# Designing a nanobody against a GYD domain-containing protein

Target, a GYD domain-containing protein from Alphaproteobacteria: MSTYWITFRIHDSGNSQERRDDLYAAINDISTMWWVEPTSFIVFESSESADTIAAKAKAAIRPSVDIVLLGMTEFKTARLIGAAVDHDIDQLIPFLKRV

Starting nanobody, numbered sequentially along the chain: QVQLQESGGGLVQAGGSLRLSCAASEHDDSIYVLGWFRQAPGKEREFVAAIDLKRDSTYYADSVKGRFTISRDNAKRTQYLQMSSLKPEDTAVYYCAAGRISFFVDEARYYKYWGQGTQVTVSS

Folding the sequences together gives this model.
């Protein structure tokens, strides 16, 4: 199990709503826990590899106009600012400090 | 093509109870959320309750919390909404729904399949 984050921009043309929904469904399918309070940003836990996740995300979007960035936190440094109410983020990122 | 059909609506006195049922025509392995929404005349459709099938957790709108219970029976492909302590404000058409995305259980746009609705009328 690894914790990932993904951020994205779906270009507002064609079937953009369907592509956005397909991306959410693809990440939801392989997630065991998640945090989705910010727009276009998901923190999630999955047993899949980064390469497998990236392939699933790519299949859901139009890579010529859409953007997806997938990563993991390597330096164990995170700060959360503001009115987040879904405490699953604390389990996903146990080194998180609220400021 | 999953089809959903509600039943159990009707006229009930304030303080009474009703149980709504929603049957699915077939199984779909990609469904991760089951929900109920309602729409009163002249108002927008609002969230009532949901089951997140990925985490086996339930969610309720504040206005119904403690009075309504969502549940399901997998063998019958049926979800239920048990309503108690009904108020005139609960009068609405109730819709069952199912979707592939359980990230946003209270947002109707993420539900793929919808029933036709069943009327619940609570008289004072």
């Amino acid at each position: 199990m690894s914790t990932y984050w993904i951020t994205f921009r779906i270009h507002d043309s064609g079937n953009s709503q369907e592509r956005r929904d397909d991306l959410y469904a693809a990440i939801n399918d392989i997630s065991t826990m998640w945090w989705v309070e910010p727009t276009s940003f998901i923190v999630f836990e999955s047993s899949e590899s980064a390469d497998t996740i990236a392939a699933k995300a790519k299949a859901a979007i139009r890579p010529s106009v859409d953007i997806v960035l997938l990563g993991m936190t390597e330096f164990k440094t995170a700060r959360l600012i503001g009115a987040a109410v879904d405490h699953d983020i604390d389990q996903l990122i146990p080194f998180l400090k609220r400021v | 093509q999953v089809q959903l059909q509600e039943s159990g609506g009707g006229l009930v006195q304030a303080g009474g109870s009703l149980r709504l049922s929603c049957a699915a025509s077939e199984h779909d392995d990609s469904i991760y959320v089951l929900g109920w929404f309602r729409q009163a005349p002249g108002k927008e459709r609002e969230f009532v309750a949901a089951i997140d099938l990925k985490r086996d957790s339930t969610y309720y709108a504040d206005s119904v919390k403690g009075r309504f219970t969502i549940s399901r029976d997998n063998a019958k492909r049926t979800q239920y909404l048990q309503m108690s302590s009904l108020k005139p404000e609960d009068t609405a058409v109730y819709y069952c729904a199912a979707g592939r995305i359980s990230f946003f259980v209270d947002e109707a746009r993420y539900y793929k399949y919808w029933g036709q609705g069943t009327q619940v009328t609570v008289s004072s």

All structures and binding outcomes here are computed predictions, not measurements.

1. Computed for I101->N/F103->I: much weaker binding than the parent sequence, meaning the best design so far. In the parent, CDR3 residue I101 rests on target D21, Y24 and A25, while F103 nestles among target Y24, I27, N28, W34, V36 and I42. The variant has no reliable pose. Both edits plausibly erode hydrophobic packing, and neither is kept.

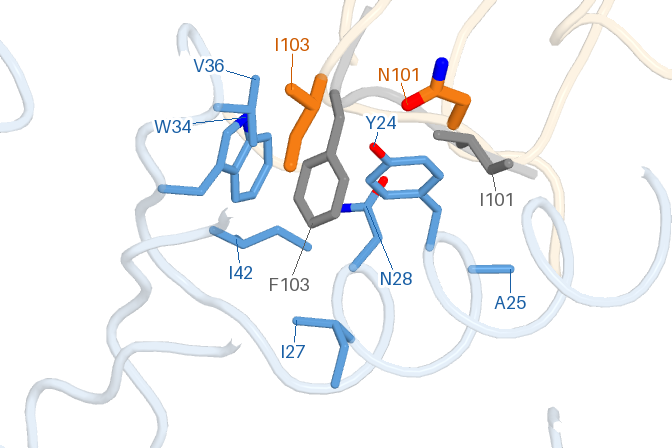
I101->N/F103->I overlaid on the parent's pose near target Y24, A25 and W34, with old side chains gray, new ones orange and target residues blue. These views use one predicted model apiece and draw its polar contacts as dashes; only those that persist from model to model count as bonds in the text.

2. Think of F104->W as a large predicted downgrade to binding. F104, in CDR3, lies against target Y24 and V36. Tryptophan offers a broader aromatic face, but the variant cannot be placed confidently, so contacts do not explain the loss. The parent sequence stands.

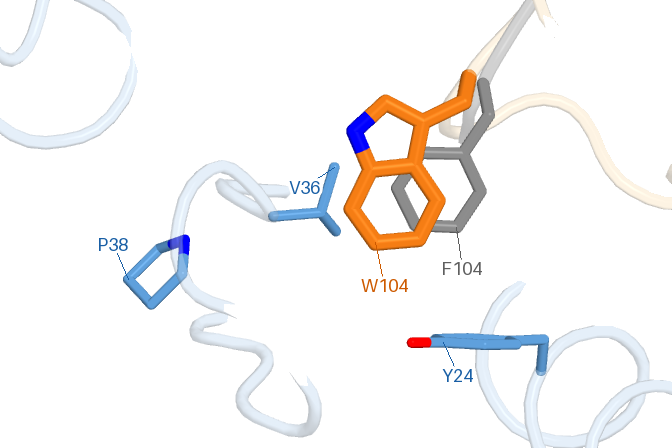
F104->W overlaid on the parent's pose, with target Y24, V36 and P38.

3. The predicted effect of K54->R/F103->Y on binding is strongly unfavorable. In CDR2, K54 hydrogen-bonds to the backbone of target N28, D29 and S31 and leans on W34. Arginine reshapes that donor, while tyrosine brings a hydroxyl to F103's largely nonpolar site. Either might interfere, but the pose is uncertain. Both are dropped.

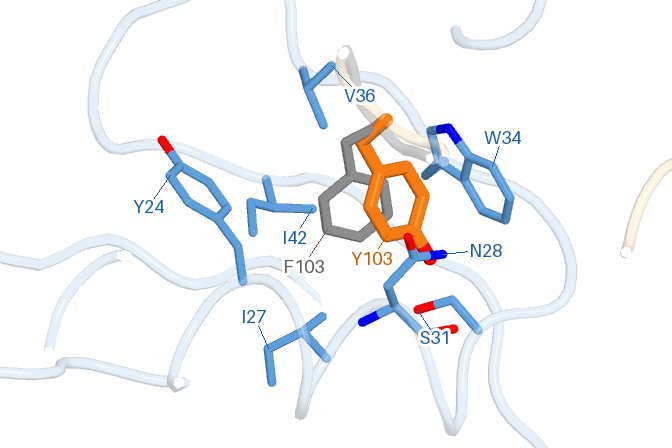
F103->Y overlaid on the parent's pose, with target Y24, I27, W34 and I42.

4. Computed for Y32->L/S102->Q: far weaker binding. Y32, in CDR1, touches and hydrogen-bonds to target D29, and S102, in CDR3, bonds to target N28 through backbone and side chain. Leucine's side chain cannot hydrogen-bond, and glutamine may be too long to replace serine. No dependable pose emerges, and the parent sequence stays.

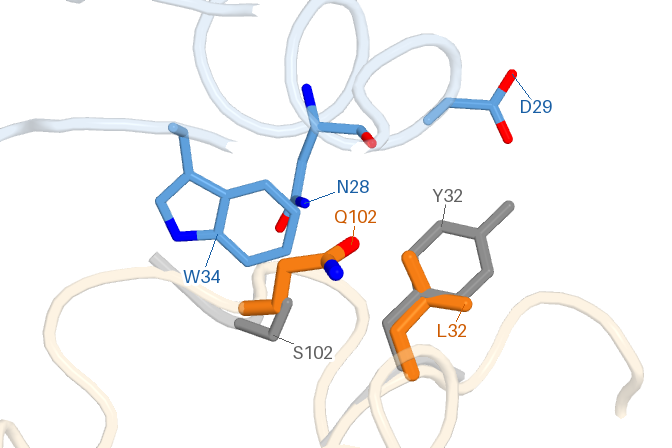
Y32->L/S102->Q overlaid on the parent's pose, with target N28, D29 and W34.

5. D52->W/K54->D amounts to a major predicted downgrade to binding. Both original CDR2 residues contact target W34. Tryptophan adds considerable bulk there, and aspartate puts a negative charge where lysine donated hydrogen bonds to the target backbone. Without a reliable pose, these remain possible causes only. Neither edit is retained.

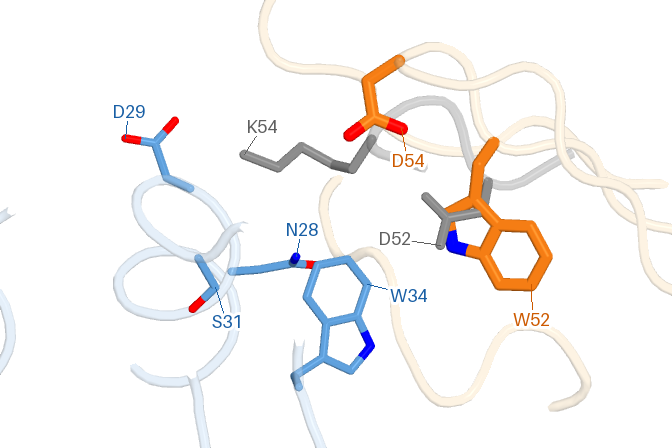
D52->W/K54->D overlaid on the parent's pose, with target N28, D29, S31 and W34.

6. For Y32->N/D106->G, the predicted effect on binding is favorable. N32 keeps the hydrogen bond to target D29 while giving up tyrosine's packing, suggesting that a small polar group suffices. CDR3 position 106 has no persistent target contact before or after. The contacts do not explain the gain or assign it to either edit. Both enter the parent sequence.

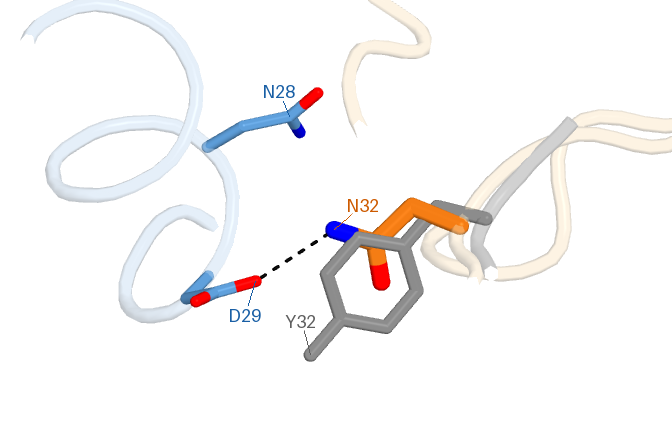
Y32->N beside target N28 and D29.

7. Computed for R55->P/R109->N: much weaker binding. R55, in CDR2, packs against target W34 and forms a salt bridge with D88, while R109, in CDR3, pairs with target D21. Neither replacement maintains contact, and binder K54 also loses its packing on W34. Removing positive charges from an acidic surface probably contributes. Both edits are discarded.

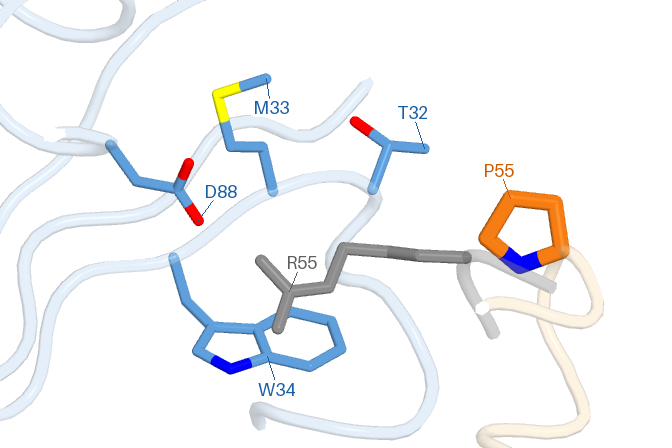
R55->P with target T32, M33, W34 and D88.

8. Think of R100->L/S102->D as a steep downgrade to predicted binding. R100, in CDR3, forms a salt bridge with target D22 and rests on A25. Leucine cannot make that bridge, and aspartate at 102 adds negative charge beside target N28. Electrostatics may be responsible, though the variant's placement is uncertain. The parent sequence is unchanged.

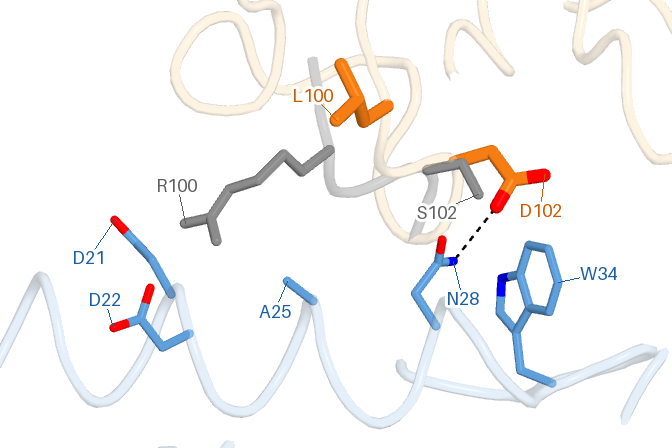
R100->L/S102->D with target D21, D22, A25, N28 and W34.

9. The modelled effect of F103->Y/F104->I on binding is highly unfavorable. Both parent phenylalanines cover target Y24 and V36, and the edits make one more polar and the other nonaromatic. No trustworthy pose results. Sharing F103->Y with step 3 casts suspicion on the hydroxyl without isolating it. Neither edit carries forward.

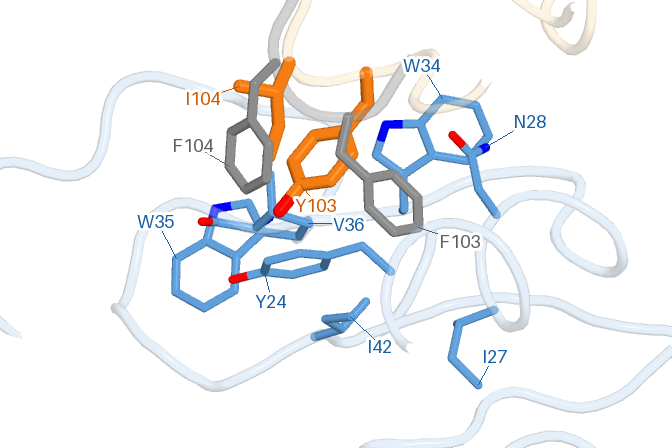
F103->Y/F104->I overlaid on the parent's pose, with target Y24, W34, V36 and I42.

10. Computed for D52->Q: tighter binding. Glutamine packs against target W34, as aspartate did, and binder N32 gains packing against target N28. A longer, neutral side chain may suit the indole ring better, and it removes a negative charge facing an acidic target. This edit alone accounts for the improvement and joins the parent sequence.

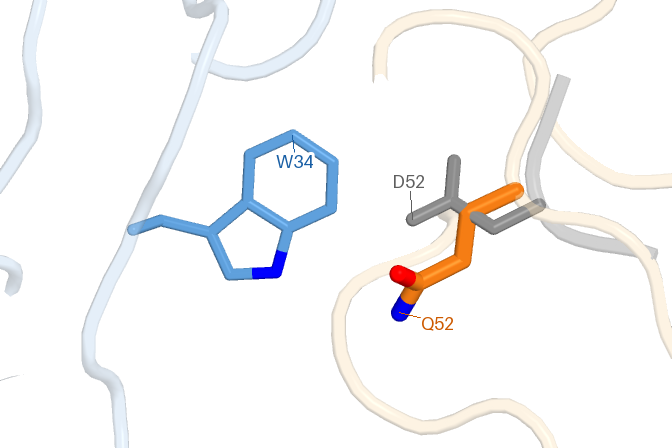
D52->Q beside target W34.

11. Q52->D/S102->G is a large predicted downgrade to binding. D52 still touches target W34 but undoes step 10. G102 retains the backbone hydrogen bond to target N28 and loses the side-chain one, and it may also loosen the loop. Both edits could contribute, and the parent sequence stands.

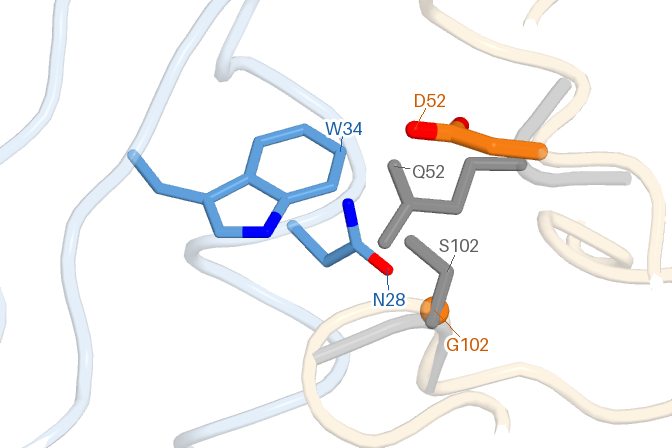
Q52->D/S102->G with target N28 and W34.

12. S30->D/R55->Y has a strongly unfavorable predicted effect on binding. S30, in CDR1, only grazes target D29, and D30 makes no lasting contact. Y55 trades arginine's packing on target M33 and W34, and its D88 salt bridge, for packing on T32. Binder F103 gains a backbone hydrogen bond to target N28, but binder N32 loses its hold on N28 and D29, and binder K54 its packing on D29. The losses apparently dominate, and both edits are dropped.

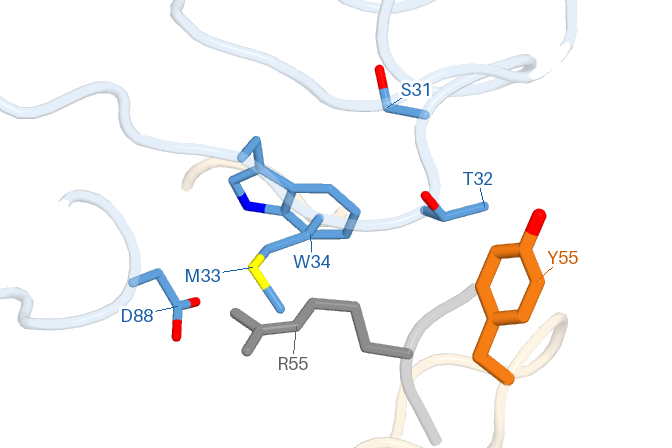
R55->Y with target T32, M33, W34 and D88.

13. Computed for Q52->N/I101->F: far weaker binding. Asparagine shortens the side chain facing target W34, while phenylalanine enlarges the one lying on the target helix at D21, Y24 and A25. Either could spoil a close fit, but there is no reliable pose to show it. The parent sequence remains.

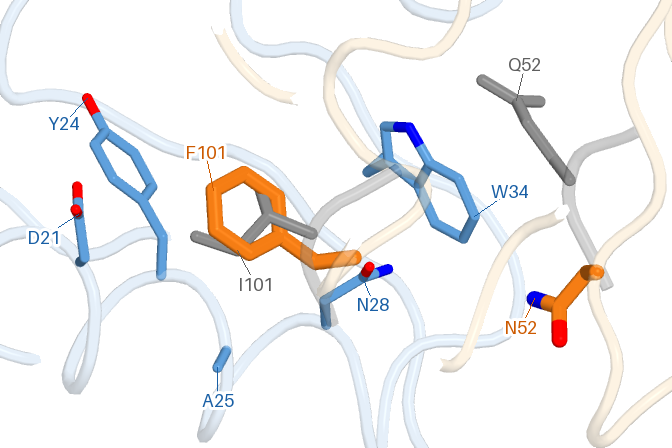
Q52->N/I101->F with target D21, Y24, A25, N28 and W34.

14. Think of S57->R/F104->W as a predicted upgrade to binding. S57, in CDR2, has no stable target contact, whereas R57 forms a salt bridge with target D88. W104 preserves the packing on target Y24 and V36. Given step 2, the new bridge is an appealing explanation, but the parent has changed since then and neither edit is isolated here. Both join the parent sequence.

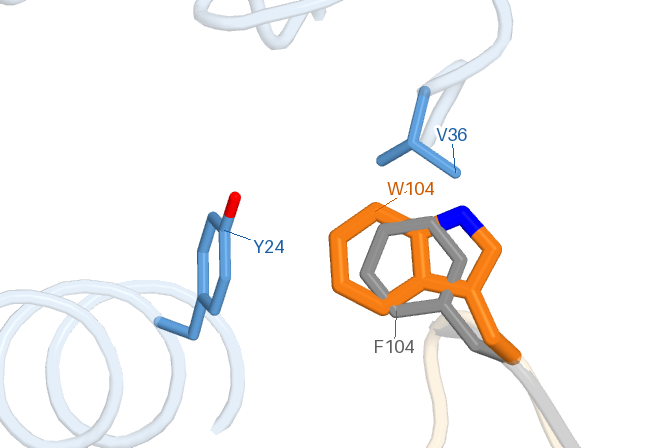
F104->W with target Y24 and V36.

15. For N32->A/F103->L, the predicted effect on binding is sharply unfavorable. Alanine cannot supply N32's hydrogen bond to target D29, and leucine may not fill the space F103 occupies among target Y24, I27, W34 and I42. The variant cannot be positioned with confidence, and neither edit is kept.

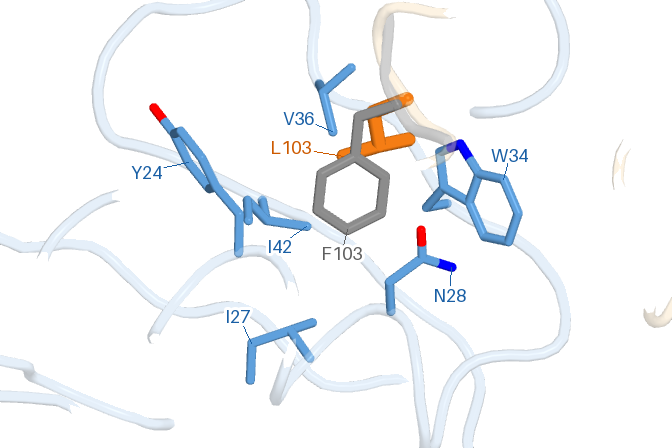
F103->L overlaid on the parent's pose, with target Y24, I27, W34 and I42.

16. Computed for R100->Y/Y110->I: much weaker binding. Y100 loses the salt bridge to target D22 and merely brushes A25 and N28. In CDR3, I110 gives up tyrosine's faint contact with target D21 and Y24. Binder R55 gains packing on target T32, but binder N32 loses its bond to D29. The missing salt bridge is a likely contributor. The parent sequence stands.

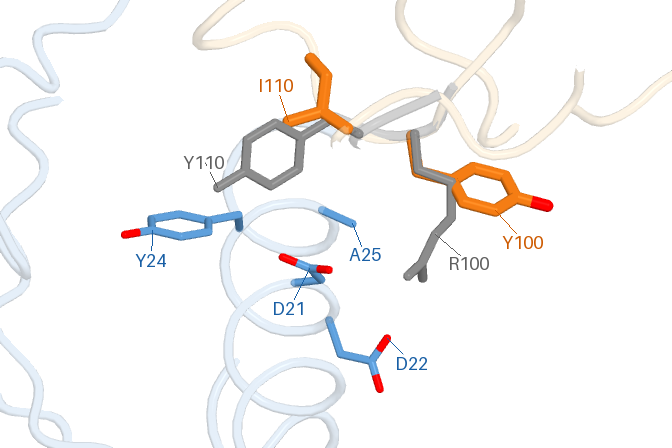
R100->Y/Y110->I with target D21, D22, Y24 and A25.

The best design comes from step 14 and carries Y32->N/D52->Q/S57->R/F104->W/D106->G. It has a confidently modelled interface and is predicted to bind far better than the starting nanobody.

Final sequence: QVQLQESGGGLVQAGGSLRLSCAASEHDDSINVLGWFRQAPGKEREFVAAIQLKRDRTYYADSVKGRFTISRDNAKRTQYLQMSSLKPEDTAVYYCAAGRISFWVGEARYYKYWGQGTQVTVSS

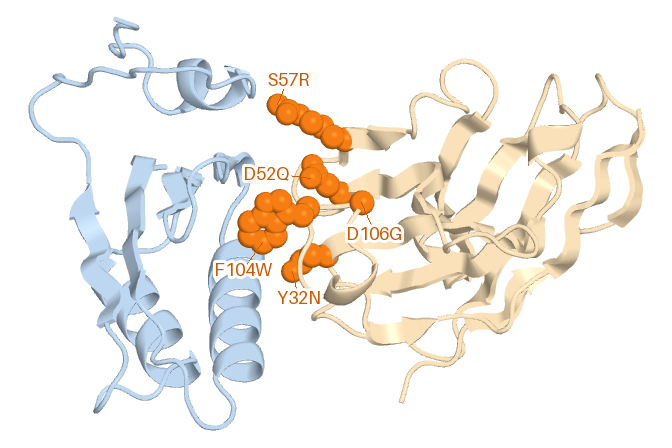
The final complex, with the target pale blue, the binder pale orange and side chains differing from the start as orange spheres.

Against this target, the predictions favor a hydrophobic CDR3 core: isoleucine at binder position 101, phenylalanine at 103 and an aromatic at 104, together covering target Y24, A25, I27, W34, V36 and I42. Tryptophan at 104 fares well only in the later design, alongside R57.

Around that core, they favor small hydrogen-bonding side chains, with binder S102 on target N28 and binder N32 on D29, and neutral glutamine at 52 against target W34. Positive charges complete the interface: binder R100 pairs with target D22, binder R55 and R57 with D88, and binder K54 bonds to the backbone of D29.

The predictions discourage replacing F103, even conservatively, removing those basic residues, altering S102 or adding acidic side chains near the interface. Most of these warnings rest on paired edits, so the preference for glutamine over aspartate at 52 is the most directly supported.